Substitutions in a minibinder against a MerR family regulator

The target was a MerR family transcriptional regulator from Paracoccaceae.

Target sequence: MTEYFTESQTIAAVIGLSKARLAAFLNADLITSTPSVQGATFRPVDLSRLALLCDLADNFDLDGDALGVVIGLIDQLHTARFHLFAMAEAIEAEPPDLRQRVGARFVGILAV

Starting binder sequence: MSKIDKEEFFKLLRENEKLFQEVLIAKITGSDSYEEAKRRFKESVEKLKKFIKGIEPIILPRF

The two are predicted to dock like this:
Amino acid sequence: MTEYFTESQTIAAVIGLSKARLAAFLNADLITSTPSVQGATFRPVDLSRLALLCDLADNFDLDGDALGVVIGLIDQLHTARFHLFAMAEAIEAEPPDLRQRVGARFVGILAV
Amino acid sequence: MSKIDKEEFFKLLRENEKLFQEVLIAKITGSDSYEEAKRRFKESVEKLKKFIKGIEPIILPRF
């Protein structure tokens, strides 16, 4: 069962988050809300992202453009890991001897 | 001071990267160690979450 959180619930659930801070993140396109008839809502994954943004801002003194750069690079890391896992799944679907040959080559390349 | 231990956090990040690589290698090669590699990686994510709560969706997109 997927649950959506209202703005008020989100602010209450995320340490370091305020209404003003949430508005700033939304205005900077660092977080995307899910529209509803009751206003903006947030998924559990959005709460995790908001926690990450707050933690980065507070613990590493990141704000403005610097925060945007860091979160953008983190997004690219996530995408790269997803693509790597998808490629691994494609290889996994091949017959065992092909899978083993490709795997040995991969390990050999990483050993440099 | 209640700031995080940045040295430990960066150590855990490096360990997380190594463990992700181990998962990929085990998956691609068909190694019997795949389930253990996944378990170690997930434990690494749980350790990182103690430092930065929102990190899990970013570094563990789908297992």
């Amino acid at each position: 069962m997927t649950e959506y959180f209202t703005e008020s619930q989100t602010i209450a659930a995320v340490i370091g988050l305020s209404k003003a801070r949430l508005a700033a993140f939304l205005n900077a396109d660092l977080i995307t809300s899910t529209p509803s008839v009751q206003g903006a809502t947030f998924r559990p994954v959005d709460l995790s992202r908001l926690a990450l943004l707050c933690d980065l801002a507070d613990n590493f003194d990141l704000d403005g453009d610097a925060l945007g750069v860091v979160i953008g690079l983190i997004d690219q890391l996530h995408t790269a890991r997803f693509h790597l896992f998808a490629m691994a799944e494609a290889i996994e679907a091949e017959p065992p001897d092909l899978r083993q040959r490709v795997g040995a080559r991969f390990v050999g390349i990483l050993a440099v | 001071m209640s700031k995080i231990d940045k040295e430990e956090f960066f150590k855990l990040l490096r360990e997380n990267e190594k463990l992700f690589q181990e998962v990929l290698i085990a998956k691609i090669t068909g190694s019997d160690s795949y389930e253990e590699a996944k378990r170690r990686f997930k434990e690494s994510v749980e350790k990182l979450k103690k430092f930065i709560k929102g990190i899990e969706p970013i570094i563990l997109p789908r297992f």

Structures and outcomes alike were computed rather than measured, with each effect judged by comparing predicted interfaces.

The first mutant carried Lys53Pro, at the start of the binder's third helix, where the lysine backbone donated or accepted a hydrogen bond with target Asp55. Swapped into the starting binder, the substitution boosted predicted binding, and this mutant became the working design. Proline only grazed Asp55, so the contacts did not explain the gain. Its ring restricts the backbone and often suits the first turn of a helix, which may have steadied this segment.

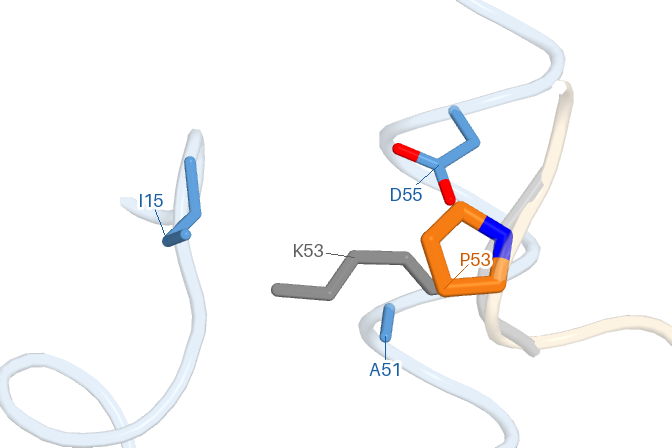
Lys53Pro, with the old side chain in gray, the new one in orange, and target Ile15, Ala51 and Asp55 in blue. Dashes in these pictures mark polar contacts in a single prediction; the text follows the consensus of the predictions, so the two can differ.

Ile25Val shortened a side chain in the first helix that lay against target Phe106, Val107 and Leu110. The predicted result was no real change in binding, and isoleucine stayed. Valine still met Phe106 and Val107, suggesting that the reach to Leu110 mattered little.

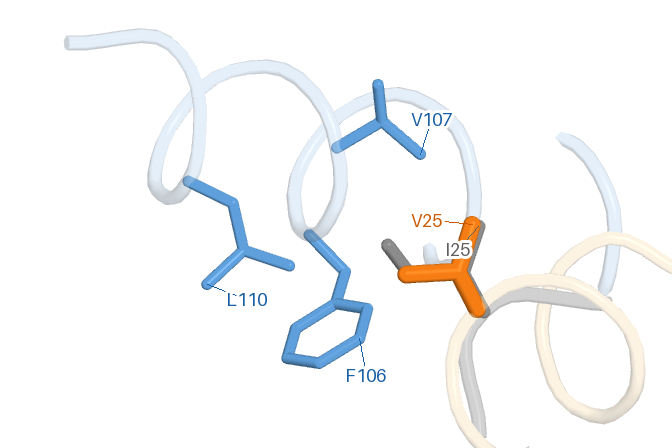
Ile25Val beside target Phe106, Val107 and Leu110.

Pro53Ala replaced the proline that lightly touched target Asp55. This mutant was predicted to be a worse binder, so proline was retained. Alanine restored the backbone hydrogen bond to Asp55. Since lysine and alanine both made that bond and both trailed proline, backbone shape probably counted for more here than the bond did.

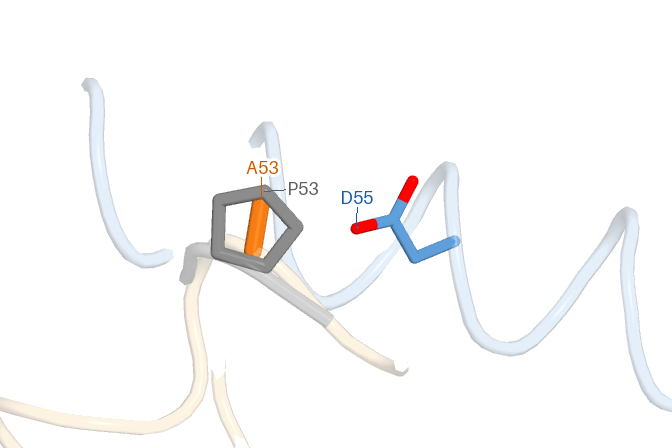
Pro53Ala beside target Asp55.

The next mutant combined Ile28Trp and Ile59Tyr. In the first helix, Ile28 nestled against target Ala88, Ile91 and Phe106, with a backbone hydrogen bond to Arg99; in the third, the Ile59 backbone bonded to target Arg81. With both introduced, the computed verdict was impaired binding, and neither was kept. Tryptophan added target Met87 and Val102, and tyrosine met target Leu77, but both backbone bonds disappeared. The larger rings may have displaced the backbone, though the blame could not be divided between them.

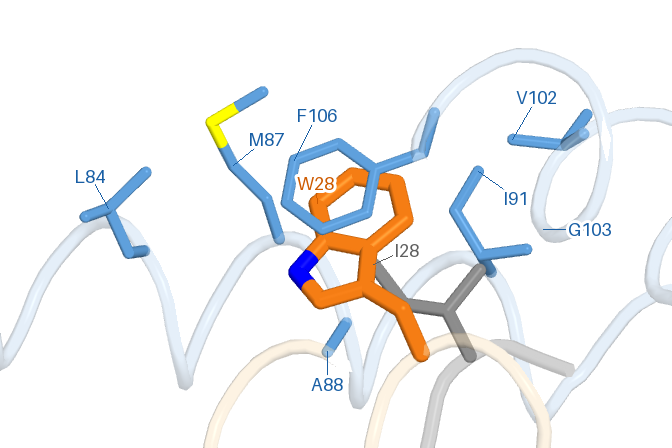
Ile28Trp among target Met87, Ala88, Ile91, Val102 and Phe106.

Pro57Lys changed a third-helix residue that just brushed target His78. Placed in the working design, it impaired predicted binding and was dropped. Lysine made only glancing contact with target Val45, Ser48 and His78, so it may have given up proline's rigidity for little in return.

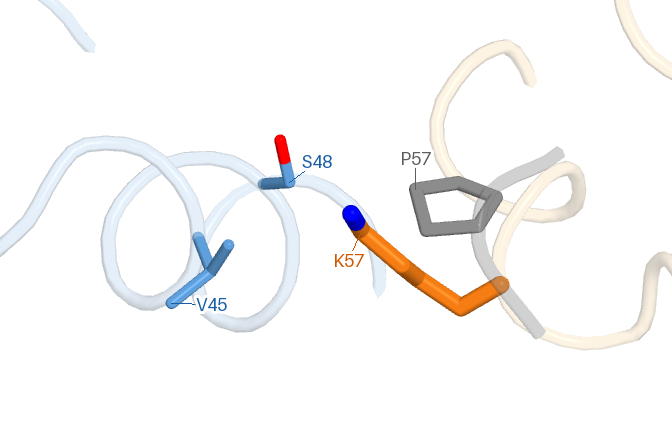
Pro57Lys near target Val45 and Ser48.

Phe10Leu removed an aromatic ring in the first helix that rested on target Phe60. The modelled result was essentially unchanged binding, and phenylalanine remained. Leucine had no lasting contact with the target. The ring seemed dispensable, perhaps because other binder residues also covered target Phe60.

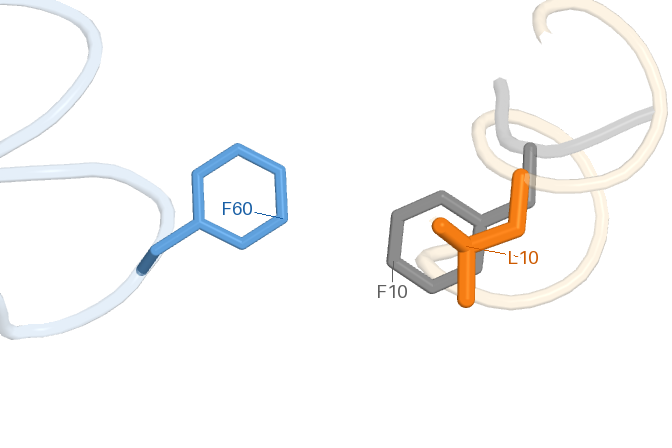
Phe10Leu beside target Phe60.

Ser2Asn altered the binder's N-terminal loop, where serine lay against target Asn59. The prediction marked it as a neutral change, and it was not adopted. Asparagine scarcely reached Asn59, which suggested that this contact contributed little.

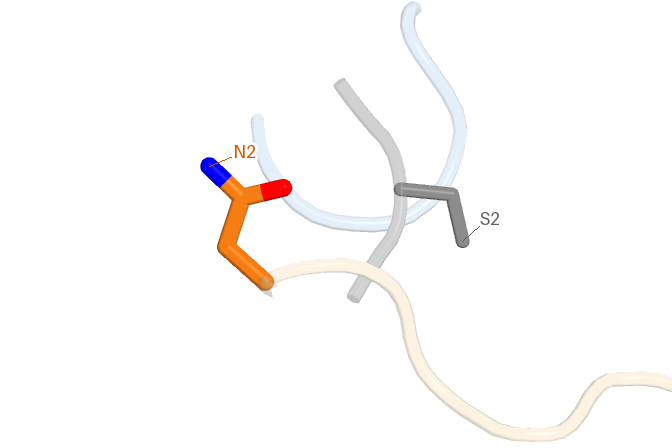
Ser2Asn, with the old binder laid onto the new pose and no target residue near enough to draw.

Gln21Phe put a ring in the first helix where glutamine touched target Leu110. The computed verdict for binding was no change, so glutamine stayed. Phenylalanine reached target Leu84 and Phe106 as well as Leu110. However, binder Glu17 lost its salt bridge to target Arg81, and binder Ile25 lost contact with target Leu110. The gains and losses may have cancelled.

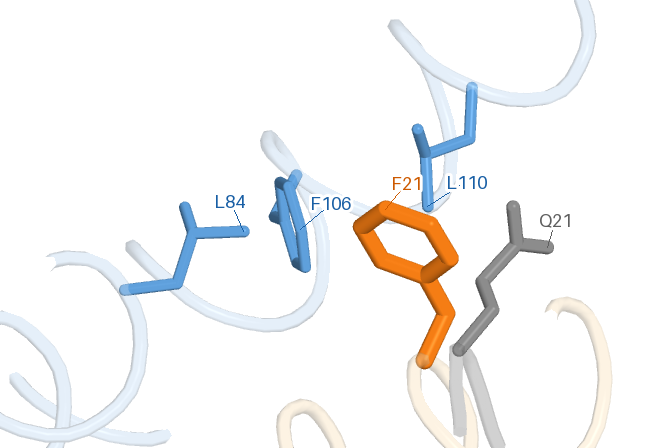
Gln21Phe among target Leu84, Phe106 and Leu110.

Lys27Asp reversed a charge in the first helix. The lysine lay along target Phe85, Ala88, Glu89 and Glu92, forming a salt bridge with Glu92 and a backbone hydrogen bond to Arg99. Swapped into the working design, aspartate severely impaired predicted binding and was rejected. It packed only against Ala88 and placed a negative charge near Glu92, while the backbone bonds from both binder positions 27 and 28 to target Arg99 were lost. Lysine probably suited this site twice over, with a long hydrocarbon stem for packing and a positive tip for the acidic surface.

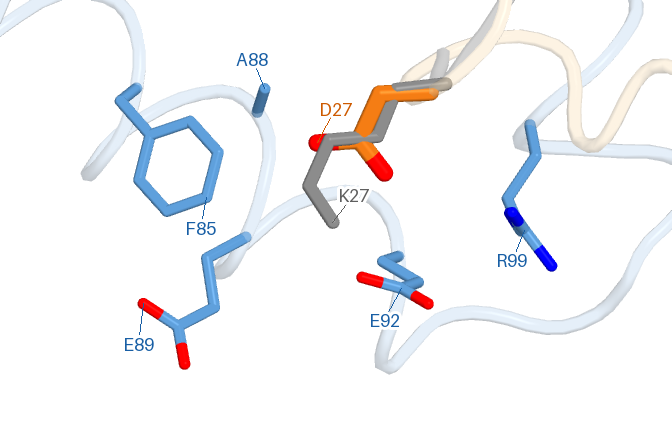
Lys27Asp among target Phe85, Ala88, Glu89, Glu92 and Arg99.

Pro61Tyr changed the binder's C-terminal loop, where proline leaned on target Phe85. Binding was expected to stay about the same, and proline was kept. Tyrosine found no stable partner on the target, so the packing at this position appeared to be of minor importance.

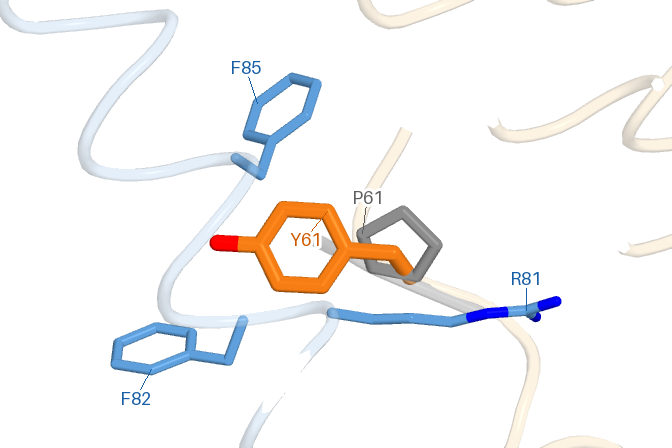
Pro61Tyr near target Arg81, Phe82 and Phe85.

Phe51Met and Ile59Leu came together. Phe51, in the second helix, skimmed target Asn59, while Ile59 made its backbone hydrogen bond to target Arg81. This mutant was predicted to be a better binder, and both substitutions entered the working design. Methionine had no persistent target contact and leucine preserved the same bond, so the contacts offered no explanation. The binder's own packing may have improved, but neither substitution could be credited alone.

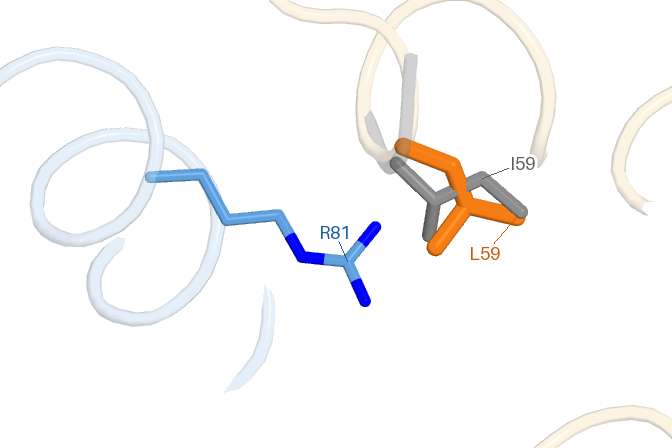
Ile59Leu beside target Arg81.

Pro57Lys was then tried in this new background, where proline lightly touched target Ser48 and His78. Once it was introduced, the computed verdict was again impairment, and proline stayed. Lysine formed a hydrogen bond to Ser48, but binder Ile52 came away from target Asp55. Two setbacks in different backgrounds supported the idea that proline helped to shape this stretch of the binder.

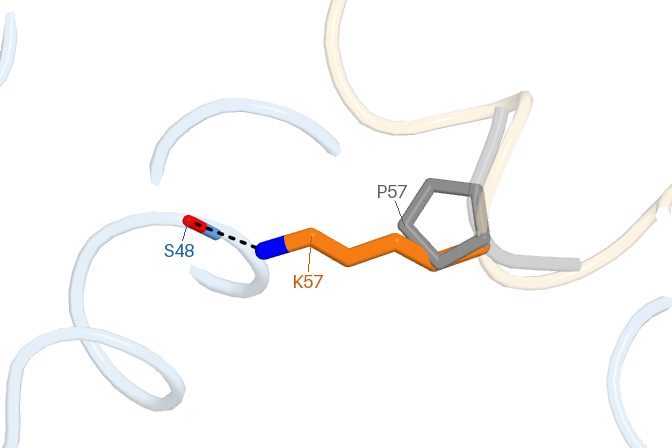
Pro57Lys beside target Ser48.

Phe41Gln placed a polar side chain in the second helix, where phenylalanine had only marginal contact with target Arg81. In the working design it weakened predicted binding, and it was discarded. Glutamine touched Arg81 just as faintly, but other contacts shifted: binder Ile52 left target Asp55, and binder Ile58 lost a backbone hydrogen bond to target His78. The phenylalanine probably supported the fold that positioned those residues.

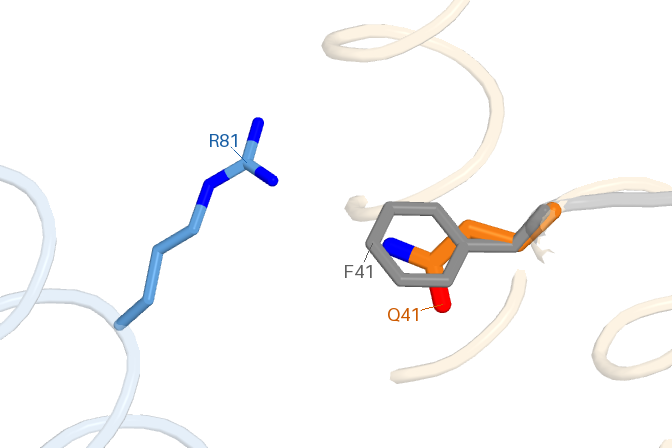
Phe41Gln near target Arg81.

Ile28Tyr replaced the isoleucine that now sat among target Ala88, Ile91, Val102 and Phe106, its backbone bonded to Arg99. The predicted result was weaker binding, and isoleucine was retained. Tyrosine formed hydrogen bonds to the target backbone at Leu84 and Ala88 but gave up Val102 and the Arg99 bond, and binder Ile25 lost target Val107. The Arg99 bond had also vanished in the tryptophan mutant, suggesting that this hydrophobic pocket could not take a large ring without shifting the helix.

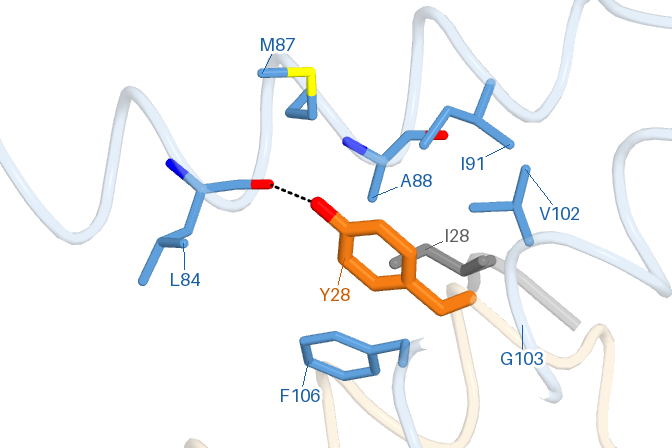
Ile28Tyr among target Leu84, Ala88, Ile91, Val102 and Phe106.

Ile58Tyr enlarged a third-helix residue that contacted target Leu52, Ile74 and His78 and made a backbone hydrogen bond to His78. The prediction marked this mutant as a far better binder, and it became the working design. Tyrosine no longer made that backbone bond, but it kept all three packing partners and added both packing and a hydrogen bond with target Arg49. The site probably suited a ring that could cover the hydrophobic surface while carrying a hydroxyl out to a polar neighbor.

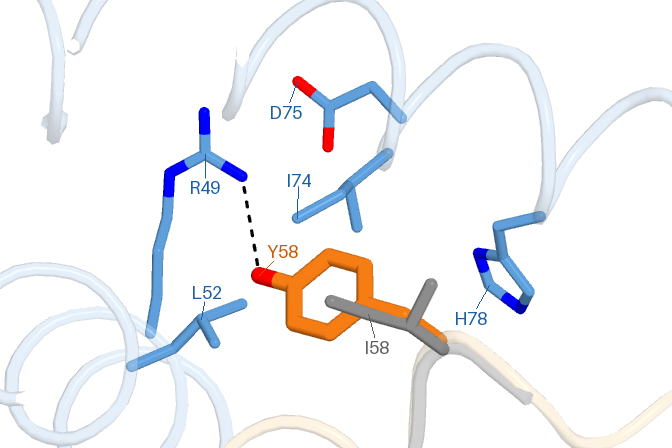
Ile58Tyr among target Arg49, Leu52, Ile74, Asp75 and His78.

Another mutant paired Lys3Asp with Phe41Gln. Lys3, in the N-terminal loop, lay against target Asn59 and formed a salt bridge with Asp61, while binder Phe41 still grazed target Arg81. With the pair introduced, the computed verdict was impaired binding, and neither was carried forward. Aspartate lost the salt bridge and hardly met Asn59, and glutamine remained at the fringe of Arg81. Binder Tyr58 stopped packing against target Arg49, and binder Pro57 and Leu59 lost their backbone bonds to the target as binder Leu60 gained one. Because Phe41Gln had already been unfavorable alone, the charge reversal could not be assumed to be the cause.

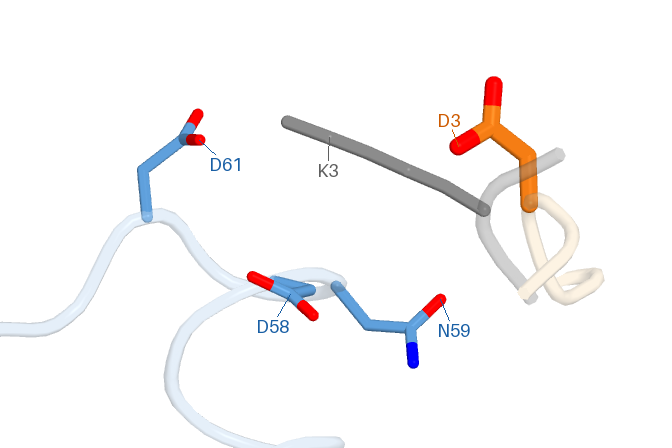
Lys3Asp near target Asp58, Asn59 and Asp61.

Ile4Asn changed a residue in the same loop that rested on target Asn59 and Phe60, with a backbone hydrogen bond to Asn59. Swapped into the working design, it left predicted binding about the same and was not kept. Asparagine made no steady contact, and binder Lys3 lost its salt bridge to target Asp61, but binder Met1 settled onto target Asn59 and Phe60. The loop seemed able to trade one hydrophobic side chain for another.

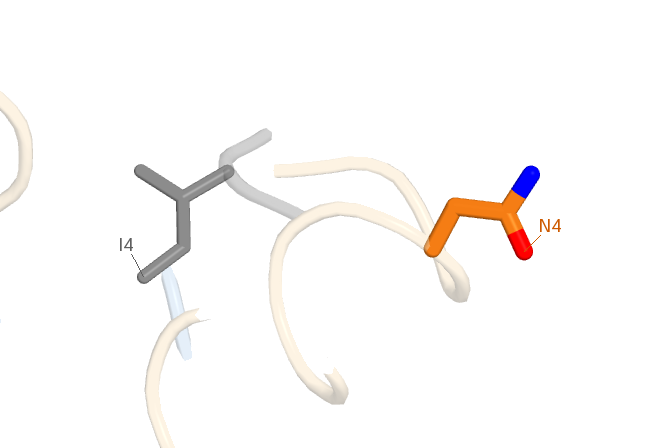
Ile4Asn, with the old binder laid onto the new pose and no target residue close enough to show.

The best design overall carried Phe51Met, Lys53Pro, Ile58Tyr and Ile59Leu. It was predicted to bind far better than the starting binder, and its interface was modelled with confidence.

Final binder sequence: MSKIDKEEFFKLLRENEKLFQEVLIAKITGSDSYEEAKRRFKESVEKLKKMIPGIEPYLLPRF

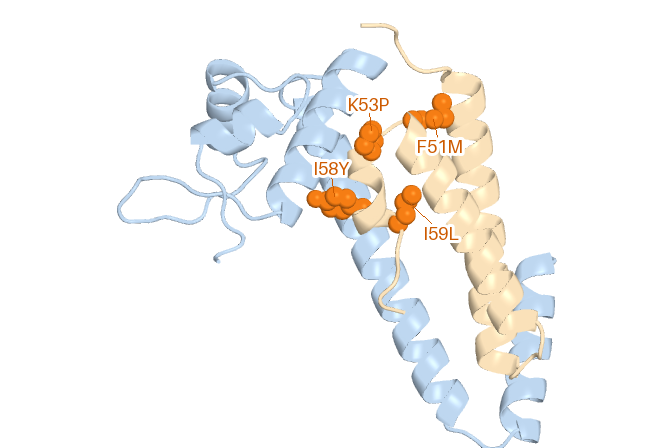
The whole final complex, with the target in pale blue, the binder in pale orange and the side chains that differ from the start as orange spheres.

Against this target, the predictions favored a binder anchored in two main places. In the first helix, they favored a long, positive side chain at position 27 facing target Glu92, and a compact hydrophobic one such as isoleucine at 28, with both backbones bonded to target Arg99. Binder Phe20 and Leu24 covered the adjoining surface around target Leu84, although neither was varied. In the third helix, they favored tyrosine at 58, spanning target Leu52, Ile74 and His78 and reaching Arg49. Around these anchors, they preferred prolines at binder positions 53 and 57, phenylalanine at 41, and Met51 together with Leu59, whose backbone bonded to target Arg81.

Binder positions 2, 4, 10, 21, 25 and 61 tolerated the substitutions tried without gaining from them. The predictions argued most strongly against a negative charge at 27, and also against a bulky aromatic ring at 28, a polar replacement at 41, and giving up the proline at 53 or 57, even in exchange for a new hydrogen bond.